Researcher: A phenylalanine on a β-strand marks the site on our target, a lipocalin-like domain-containing protein from Flavobacterium.

The target sequence is: MKTIKSIFTLLAFTTLLSCSKDDNDSRQPTVAELLTSGRWYFESMTTVTLDNCGKNTSIQFYENGNIYTETYSLNGASECVLSQVNSGTYELLSDTQLSTTNGSETNSSLVIVQISETQLIIRDESGSTHNTITFDKTQG

The starting nanobody is: DVQLQASGGGSVQAGGSLRLSCVASQNVSTFNSLGWYRQVPGSQRERVALIFLMILAYAGSVEGRFTISRDNAKNSIYLQMNNLKPEDSAVYYCRAKRKDDYWGQGTQVTVSS

This is the structural model for those sequences.
Amino acid sequence: MKTIKSIFTLLAFTTLLSCSKDDNDSRQPTVAELLTSGRWYFESMTTVTLDNCGKNTSIQFYENGNIYTETYSLNGASECVLSQVNSGTYELLSDTQLSTTNGSETNSSLVIVQISETQLIIRDESGSTHNTITFDKTQG
Amino acid sequence: DVQLQASGGGSVQAGGSLRLSCVASQNVSTFNSLGWYRQVPGSQRERVALIFLMILAYAGSVEGRFTISRDNAKNSIYLQMNNLKPEDSAVYYCRAKRKDDYWGQGTQVTVSS
């Protein structure tokens, strides 16, 4: 069907989220529900070339306001291993603003650029250069 | 105003190690992102390692060999560089970012074969 292909290729097709074939007409998920919908895997970051090992890195947002992260990197034998875990807290300040705290350190400059059931894009809105991270639901 | 002072560079043979340090004039905990970059003359400055959103990220060319870390008590970030190769030779710059970008003055790393 040309309409389906057009949706697939159109710039505006990000709105496809709102017309999902599941019974979405009853209720759209909130940003909070999407954010806490499971583990988000690191896919790309502006100005950094990732290898497949780094794409196992993940962040999970819990409904109680907790964050858990797992960093994967190569060890000295070139094996991809879980090299660091971290935990902290977060707060949704709005549908687009995210604040995170690790210990006593709070970062309130994060913007949710895009969130869907399969993609999360967060931008650090500070300064003259922006770091933008893309996460998806697929490990690797 | 924030000042970053980078140190620890030098000359080393291939396979060797160096540890770079960067001391900030304010708490490093106040920054959204902390990182190390490097530049050879005539090329763009490239990101080597980053701490952002409580995760660590590395350029593919250094992953497994380099480790970024920080010490909030000493207002410092570090880059441990192991198994150095001649292509790692560059001026290394630390960066701390929140609303504004702050850069260290650079420290030269030279790796000879």

How do they meet?

Modeller: That residue is target Phe42, numbering each chain sequentially rather than by an antibody scheme. The binder's CDR2 lies against it and nearby hydrophobic side chains, while CDR3 meets the target loop around Ser126. Every structure and outcome here is computed, and none rests on a binding measurement.

Researcher: The first round makes Leu56→Val in CDR2 and Lys97→Arg in CDR3. What do the original residues touch?

Modeller: Leu56 grazes target Thr71 and Gln84, while Lys97 rests on target Ser126 and hydrogen-bonds to the Thr129 backbone. The pair scores below the start, which remains the current lead. No reliable pose emerges, so contacts cannot explain the drop.

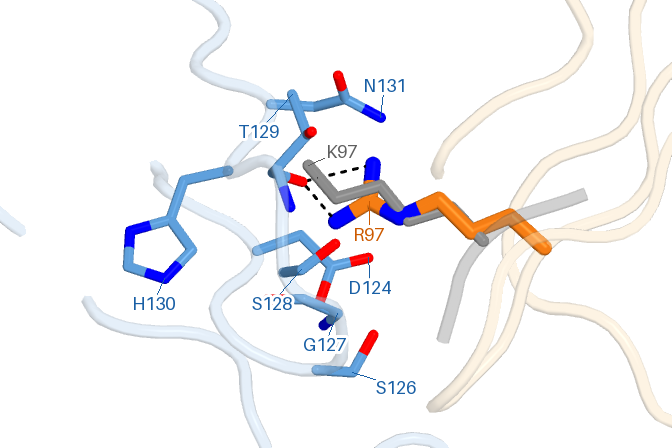
Lys97→Arg near target Ser126 and Thr129, with the old side chain gray, the new one orange and target residues blue. Here and below, any dashes link polar atoms that lie close in one sampled model; only those that persist from model to model count as bonds in the text.

Researcher: What about Thr30→Arg in CDR1 with Leu56→Phe?

Modeller: Thr30 has no steady partner, and Leu56 only those light contacts. This is predicted to be helpful and becomes the current lead. Arg30 forms a salt bridge with target Glu105; Phe56 lies against target Thr71 and Gln84, its backbone hydrogen-bonding to Thr71. The added contacts may help jointly, but neither substitution is isolated.

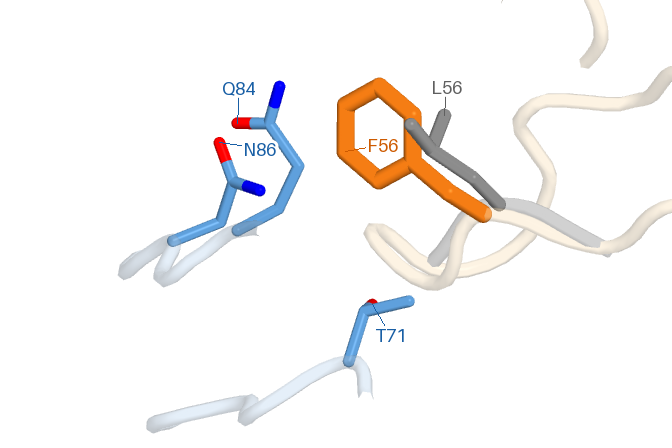
Leu56→Phe beside target Thr71, Gln84 and Asn86.

Researcher: And Met54→Trp with Ile55→Met, in CDR2?

Modeller: Met54 contacts target Ile67, Asn86 and Asn102, with a backbone hydrogen bond to Thr69. Ile55 meets target Thr57, Thr69 and Phe135. The result is computed to be strongly unfavorable, with no dependable pose. Perhaps the bulky indole does not fit, or isoleucine's branched shape is missed.

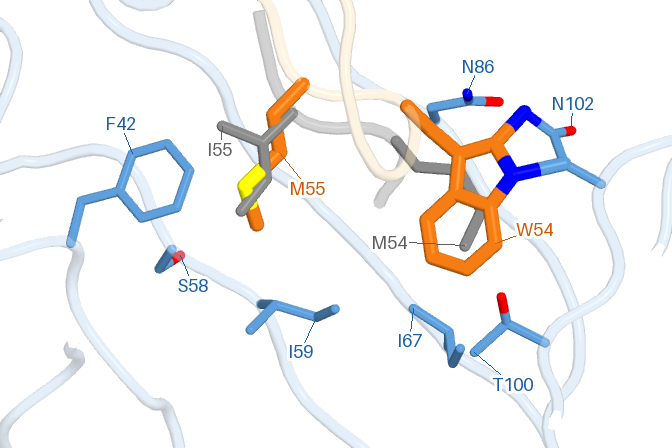
Met54→Trp and Ile55→Met among target Phe42, Ile67, Asn86 and Asn102.

Researcher: How does Arg30→Asp fare with Tyr58→Lys in CDR2?

Modeller: Arg30 holds its salt bridge, and Tyr58 brushes target Val48 and Thr49. The change is predicted to be harmless but brings no gain and is not kept. Asp30 hydrogen-bonds to target Ser104, close to Glu105's like charge, and Lys58 stays peripheral. A new backbone bond from binder Gly60 to target Thr49 may compensate, or the salt bridge may matter little.

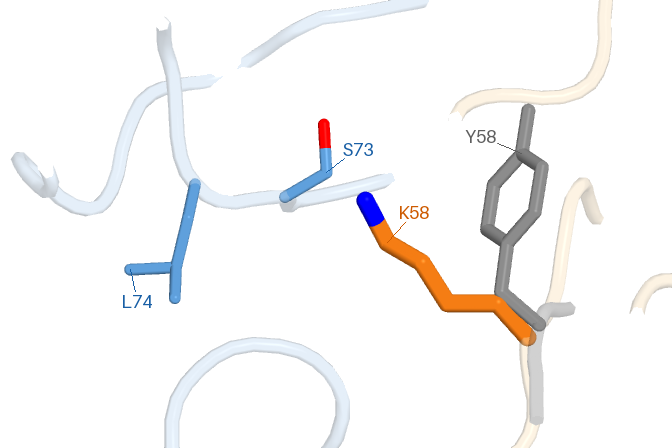
Tyr58→Lys near target Ser73 and Leu74.

Researcher: Next come Asn32→Phe and Ser33→Asp in CDR1.

Modeller: Asn32 hydrogen-bonds to target Asn107, and Ser33 to target Asn131. Together the substitutions are predicted to boost binding greatly, and both are carried forward. Phe32 lies across target Thr106 and Asn107, Asp33 just reaches target Asn131, and binder Gly60 bonds to the target's Thr49 backbone. A flat ring covering the strand plausibly helps, although Asp33 may share the credit.

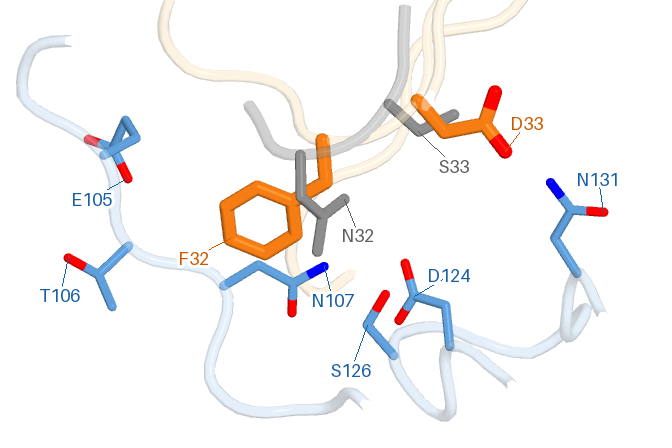
Asn32→Phe and Ser33→Asp by target Thr106, Asn107 and Asn131.

Researcher: What of Phe32→Lys with Leu53→Asp in CDR2?

Modeller: Phe32 covers that strand, and Leu53 nestles against target Ile59 and Phe135. The variant scores far below the current lead and cannot be placed reliably. Burying a carboxylate among hydrophobic residues is probably costly, and losing the ring may add to it.

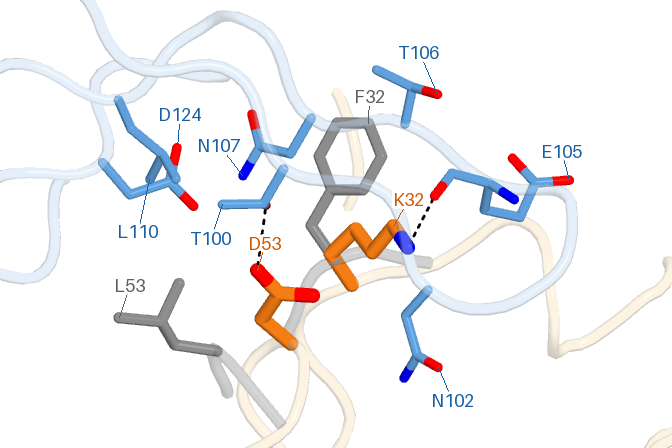
Phe32→Lys and Leu53→Asp with target Thr106, Asn107, Leu110 and Asp124.

Researcher: And Phe56→Leu with Tyr58→Leu?

Modeller: Phe56 leans on target Thr71 and Gln84, while Tyr58 skims the target loop around Thr49. This scores level with the current lead, which stays. Leu56 keeps the Gln84 contact and the backbone bond to Thr71, and Leu58 makes little contact, suggesting that neither ring is essential.

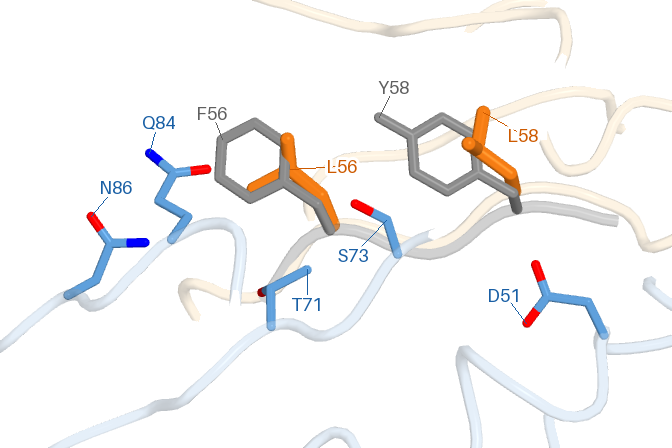
Phe56→Leu and Tyr58→Leu near target Asp51, Thr71 and Gln84.

Researcher: What happens with Phe56→Tyr and, in CDR3, Asp101→Val?

Modeller: Phe56 has the same partners, and Asp101 hydrogen-bonds to target Thr129. The pair is computed to be neutral and is not adopted. Tyr56 reproduces phenylalanine's contacts, while Val101 loses the hydrogen bond. That bond may be dispensable, or offset by a new one from binder Lys97 to target Ser126.

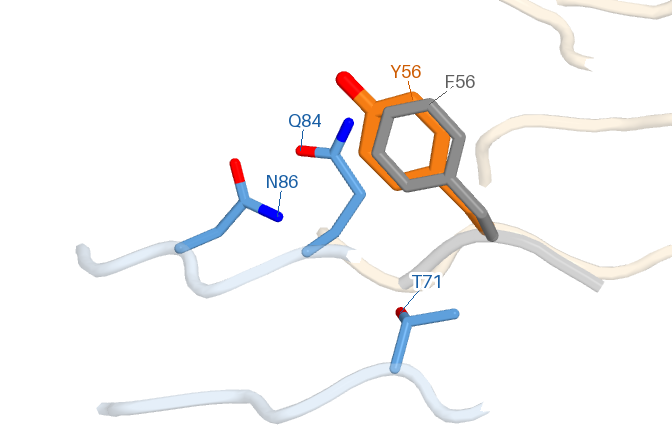
Phe56→Tyr beside target Thr71, Gln84 and Asn86.

Researcher: The next round has a single CDR3 substitution, Lys99→Gly.

Modeller: Lys99 shares a backbone hydrogen bond with target Gly127. Glycine is computed to be favorable and joins the current lead. It hardly touches the target, and binder Arg30 loses its salt bridge, but binder Lys97 gains a hydrogen bond to target Ser126 and contact with Thr129. Glycine's backbone freedom may let its neighbours settle better.

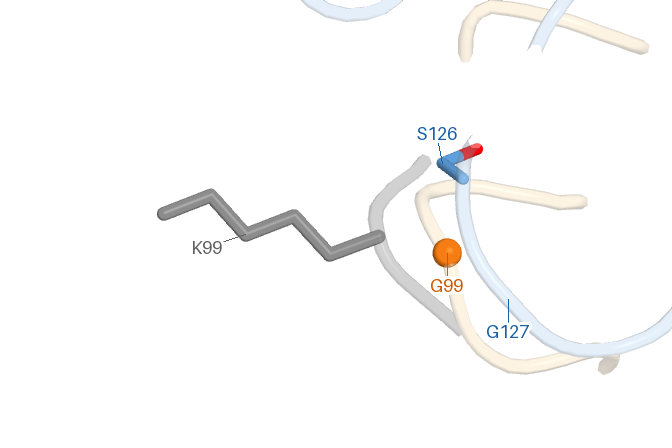
Lys99→Gly next to target Ser126 and Gly127.

Researcher: How about Met54→Phe with Phe56→Leu?

Modeller: Met54 sits against target Ile67 and Asn102, and Phe56 against target Thr71 and Gln84. The combination is predicted to be harmless, without displacing the current lead. Phe54 reaches further, to target Ser87, Gly88 and Thr100, and Leu56 keeps its backbone bond. There seems to be room for a phenyl ring at 54, though the wider contact brings no evident gain.

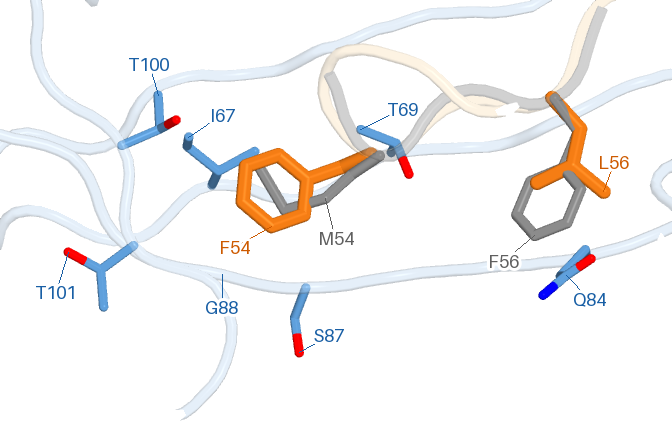
Met54→Phe and Phe56→Leu among target Ile67, Gln84, Gly88 and Thr100.

Researcher: And Phe32→Asn with Ile55→Ala?

Modeller: Phe32 now spans target Glu105 to Asn107, and Ile55 touches target Phe42, Thr57, Thr69 and Phe135. This is predicted to diminish binding sharply. Asn32 keeps only Asn107 of its three partners, adding a hydrogen bond to target Asp124, while Ala55 falls short of target Thr57 and Phe135. Lost packing at either position could be responsible.

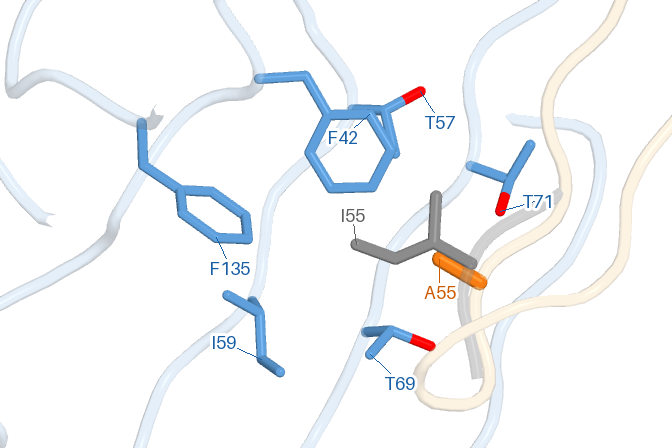
Ile55→Ala amid target Phe42, Thr57, Thr69 and Phe135.

Researcher: What do Phe52→Tyr and Ala57→Pro do in CDR2?

Modeller: Phe52 contacts target Asp124, Asn131 and Ile133, and Ala57 target Phe42. The pair is predicted to be very harmful. Tyr52 gains a hydrogen bond to Asp124 and Pro57 still meets Phe42, but binder Leu53 and Ile55 both lose target Phe135. Either the hydroxyl or proline's rigidity may pull the loop out of its hydrophobic seat.

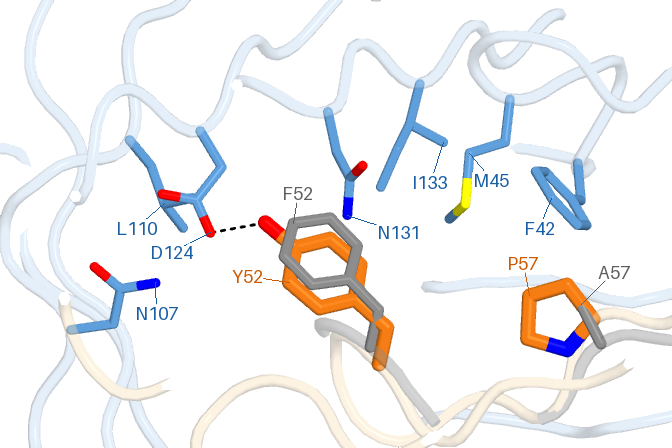
Phe52→Tyr and Ala57→Pro with target Phe42, Met45, Asp124 and Ile133.

Researcher: Then Leu53→Phe with Asp101→Asn?

Modeller: Leu53 touches target Ile59, Ile133 and Phe135, and Asp101 bonds to target Thr129. The variant scores far below the current lead. Phe53 reaches target Phe61, Leu110 and Ile122 but leaves Phe135. Binder Phe56 loses its bond to target Thr71, and neither Asn101 nor binder Arg95 bonds to Thr129. The larger ring may unseat CDR2, though the CDR3 losses could also count.

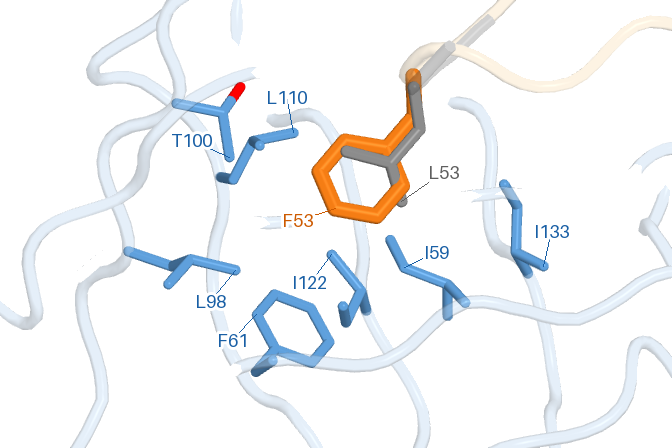
Leu53→Phe among target Ile59, Phe61, Leu110, Ile122 and Ile133.

Researcher: What about Phe56→Leu with Tyr58→Ala?

Modeller: Phe56 still rests on target Thr71 and Gln84, and Tyr58 grazes target Val48 to Leu50. This scores above the current lead and replaces it. Leu56 retains the backbone bond, Ala58 makes scant contact, and the binder's own Leu50 gains target Phe42. Binder Glu63 also no longer sits near the like-charged target Asp51. Since Leu56 appeared in two neutral rounds, trimming position 58 is the likelier cause, perhaps by easing the fit.

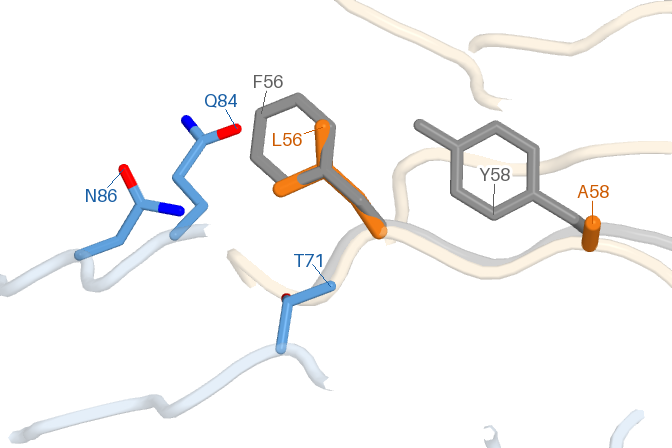
Phe56→Leu and Tyr58→Ala, with target Thr71, Gln84 and Asn86.

Researcher: And Phe32→Gln with Asp33→Gly?

Modeller: Phe32 covers target Glu105 to Asn107, and Asp33 now hydrogen-bonds to target Asn131. Replacing both is computed to be highly unfavorable. Gln32 touches only Asn107, and Gly33 has no lasting partner. This again fits a need for the ring, although glycine could also loosen CDR1.

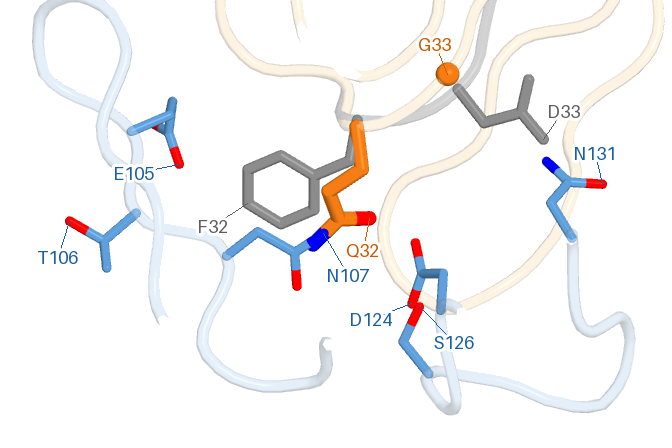
Phe32→Gln and Asp33→Gly by target Glu105, Thr106, Asn107 and Asn131.

Researcher: How do Met54→Ser and Gly99→Asn fare?

Modeller: Met54 lies against target Ile67 and Asn102, with backbone bonds to Thr69 and Asn86; Gly99 brushes target Ser126 and Gly127. The pair is predicted to diminish binding greatly. The binder shifts, leaving Ser54 loosely near target Asn107 and Asp124, and Asn99 without steady contact. Serine is probably too small and polar to anchor the loop, though losing glycine may contribute.

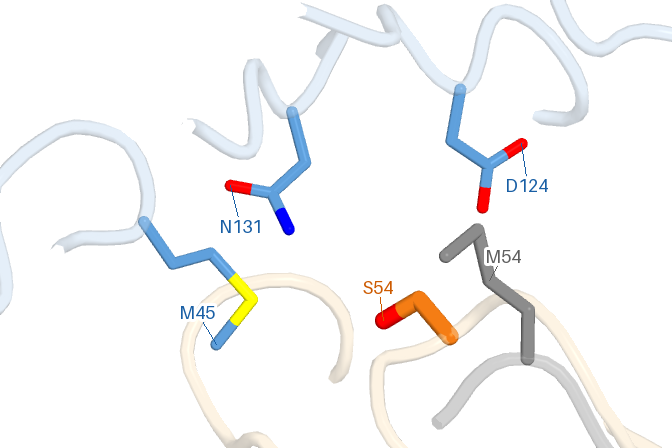
Met54→Ser near target Met45, Asp124 and Asn131, with the old binder laid onto the new pose.

Researcher: What of Arg30→Ser with Ala59→Leu in CDR2?

Modeller: Arg30 again pairs with target Glu105 in the current lead, and Ala59 lightly touches target Val48 and Thr49. This is predicted to be very harmful, and no trustworthy pose results. Because an earlier round tolerated aspartate at 30, crowding by Leu59 is the stronger suspect.

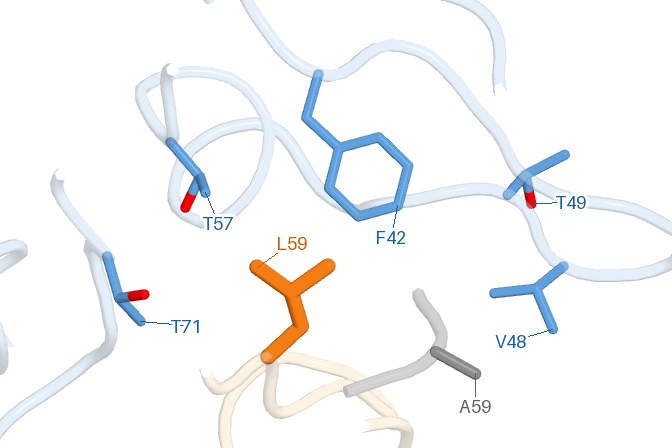
Ala59→Leu near target Phe42, Val48 and Thr49, with the variant laid onto the earlier design's pose.

Researcher: And Ala59→Pro with Gly99→Ala?

Modeller: Both original residues only skim their target loops, around Thr49 and Gly127 respectively. The variant scores far below the current lead. Pro59 presses on target Phe42, Leu50, Gly54 and Thr57 in a shifted pose, Ala99 has no steady partner, and binder Leu53 loses target Phe135. Either substitution may restrict a backbone shape that the original fit needs.

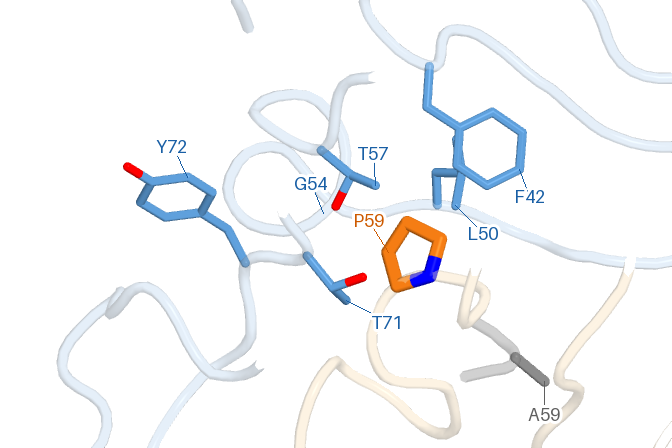
Ala59→Pro by target Phe42, Leu50, Gly54 and Thr57, with the old binder laid onto the new pose.

Researcher: Which design is best overall?

Modeller: The one carrying Thr30→Arg, Asn32→Phe, Ser33→Asp, Tyr58→Ala and Lys99→Gly, with position 56 back at leucine. It scores far above the start, and its interface is predicted with confidence.

Its sequence is: DVQLQASGGGSVQAGGSLRLSCVASQNVSRFFDLGWYRQVPGSQRERVALIFLMILAAAGSVEGRFTISRDNAKNSIYLQMNNLKPEDSAVYYCRAKRGDDYWGQGTQVTVSS

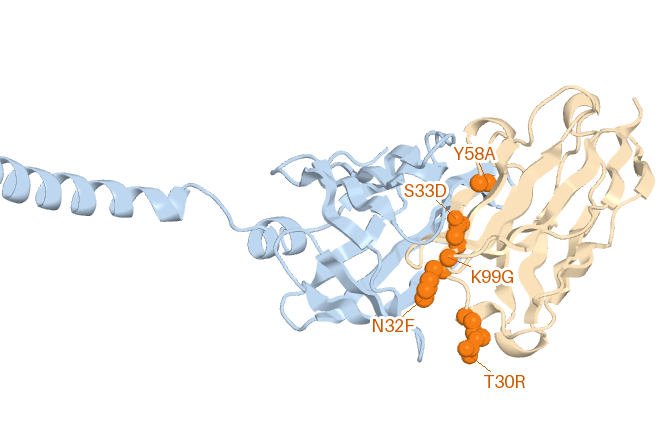
The whole final complex, with the target pale blue, the binder pale orange and side chains that differ from the start as orange spheres.

Researcher: So what does this target want from a binder?

Modeller: The predictions favor a closely fitted hydrophobic CDR2: Phe52 on target Met45 and Ile133, Leu53 on target Ile59 and Phe135, methionine or phenylalanine at 54 on target Ile67, and Ile55 and Ala57 on target Phe42. Binder position 56 bonds through its backbone and accepts leucine, phenylalanine or tyrosine.

Around that core, they favor an aromatic ring at binder position 32 over target Glu105 to Asn107, alanines at binder 58 and 59, and glycine at 99, with binder Lys97 holding the target's Ser126 loop. The charges at binder 30 and 101 appear negotiable.

Most substitutions came in pairs, so individual blame is tentative. Still, the predictions argue against charge or extra bulk at binder 53, very small side chains at 54 or 55, polar replacements for Phe32, leucine at 59, and proline at 57 or 59.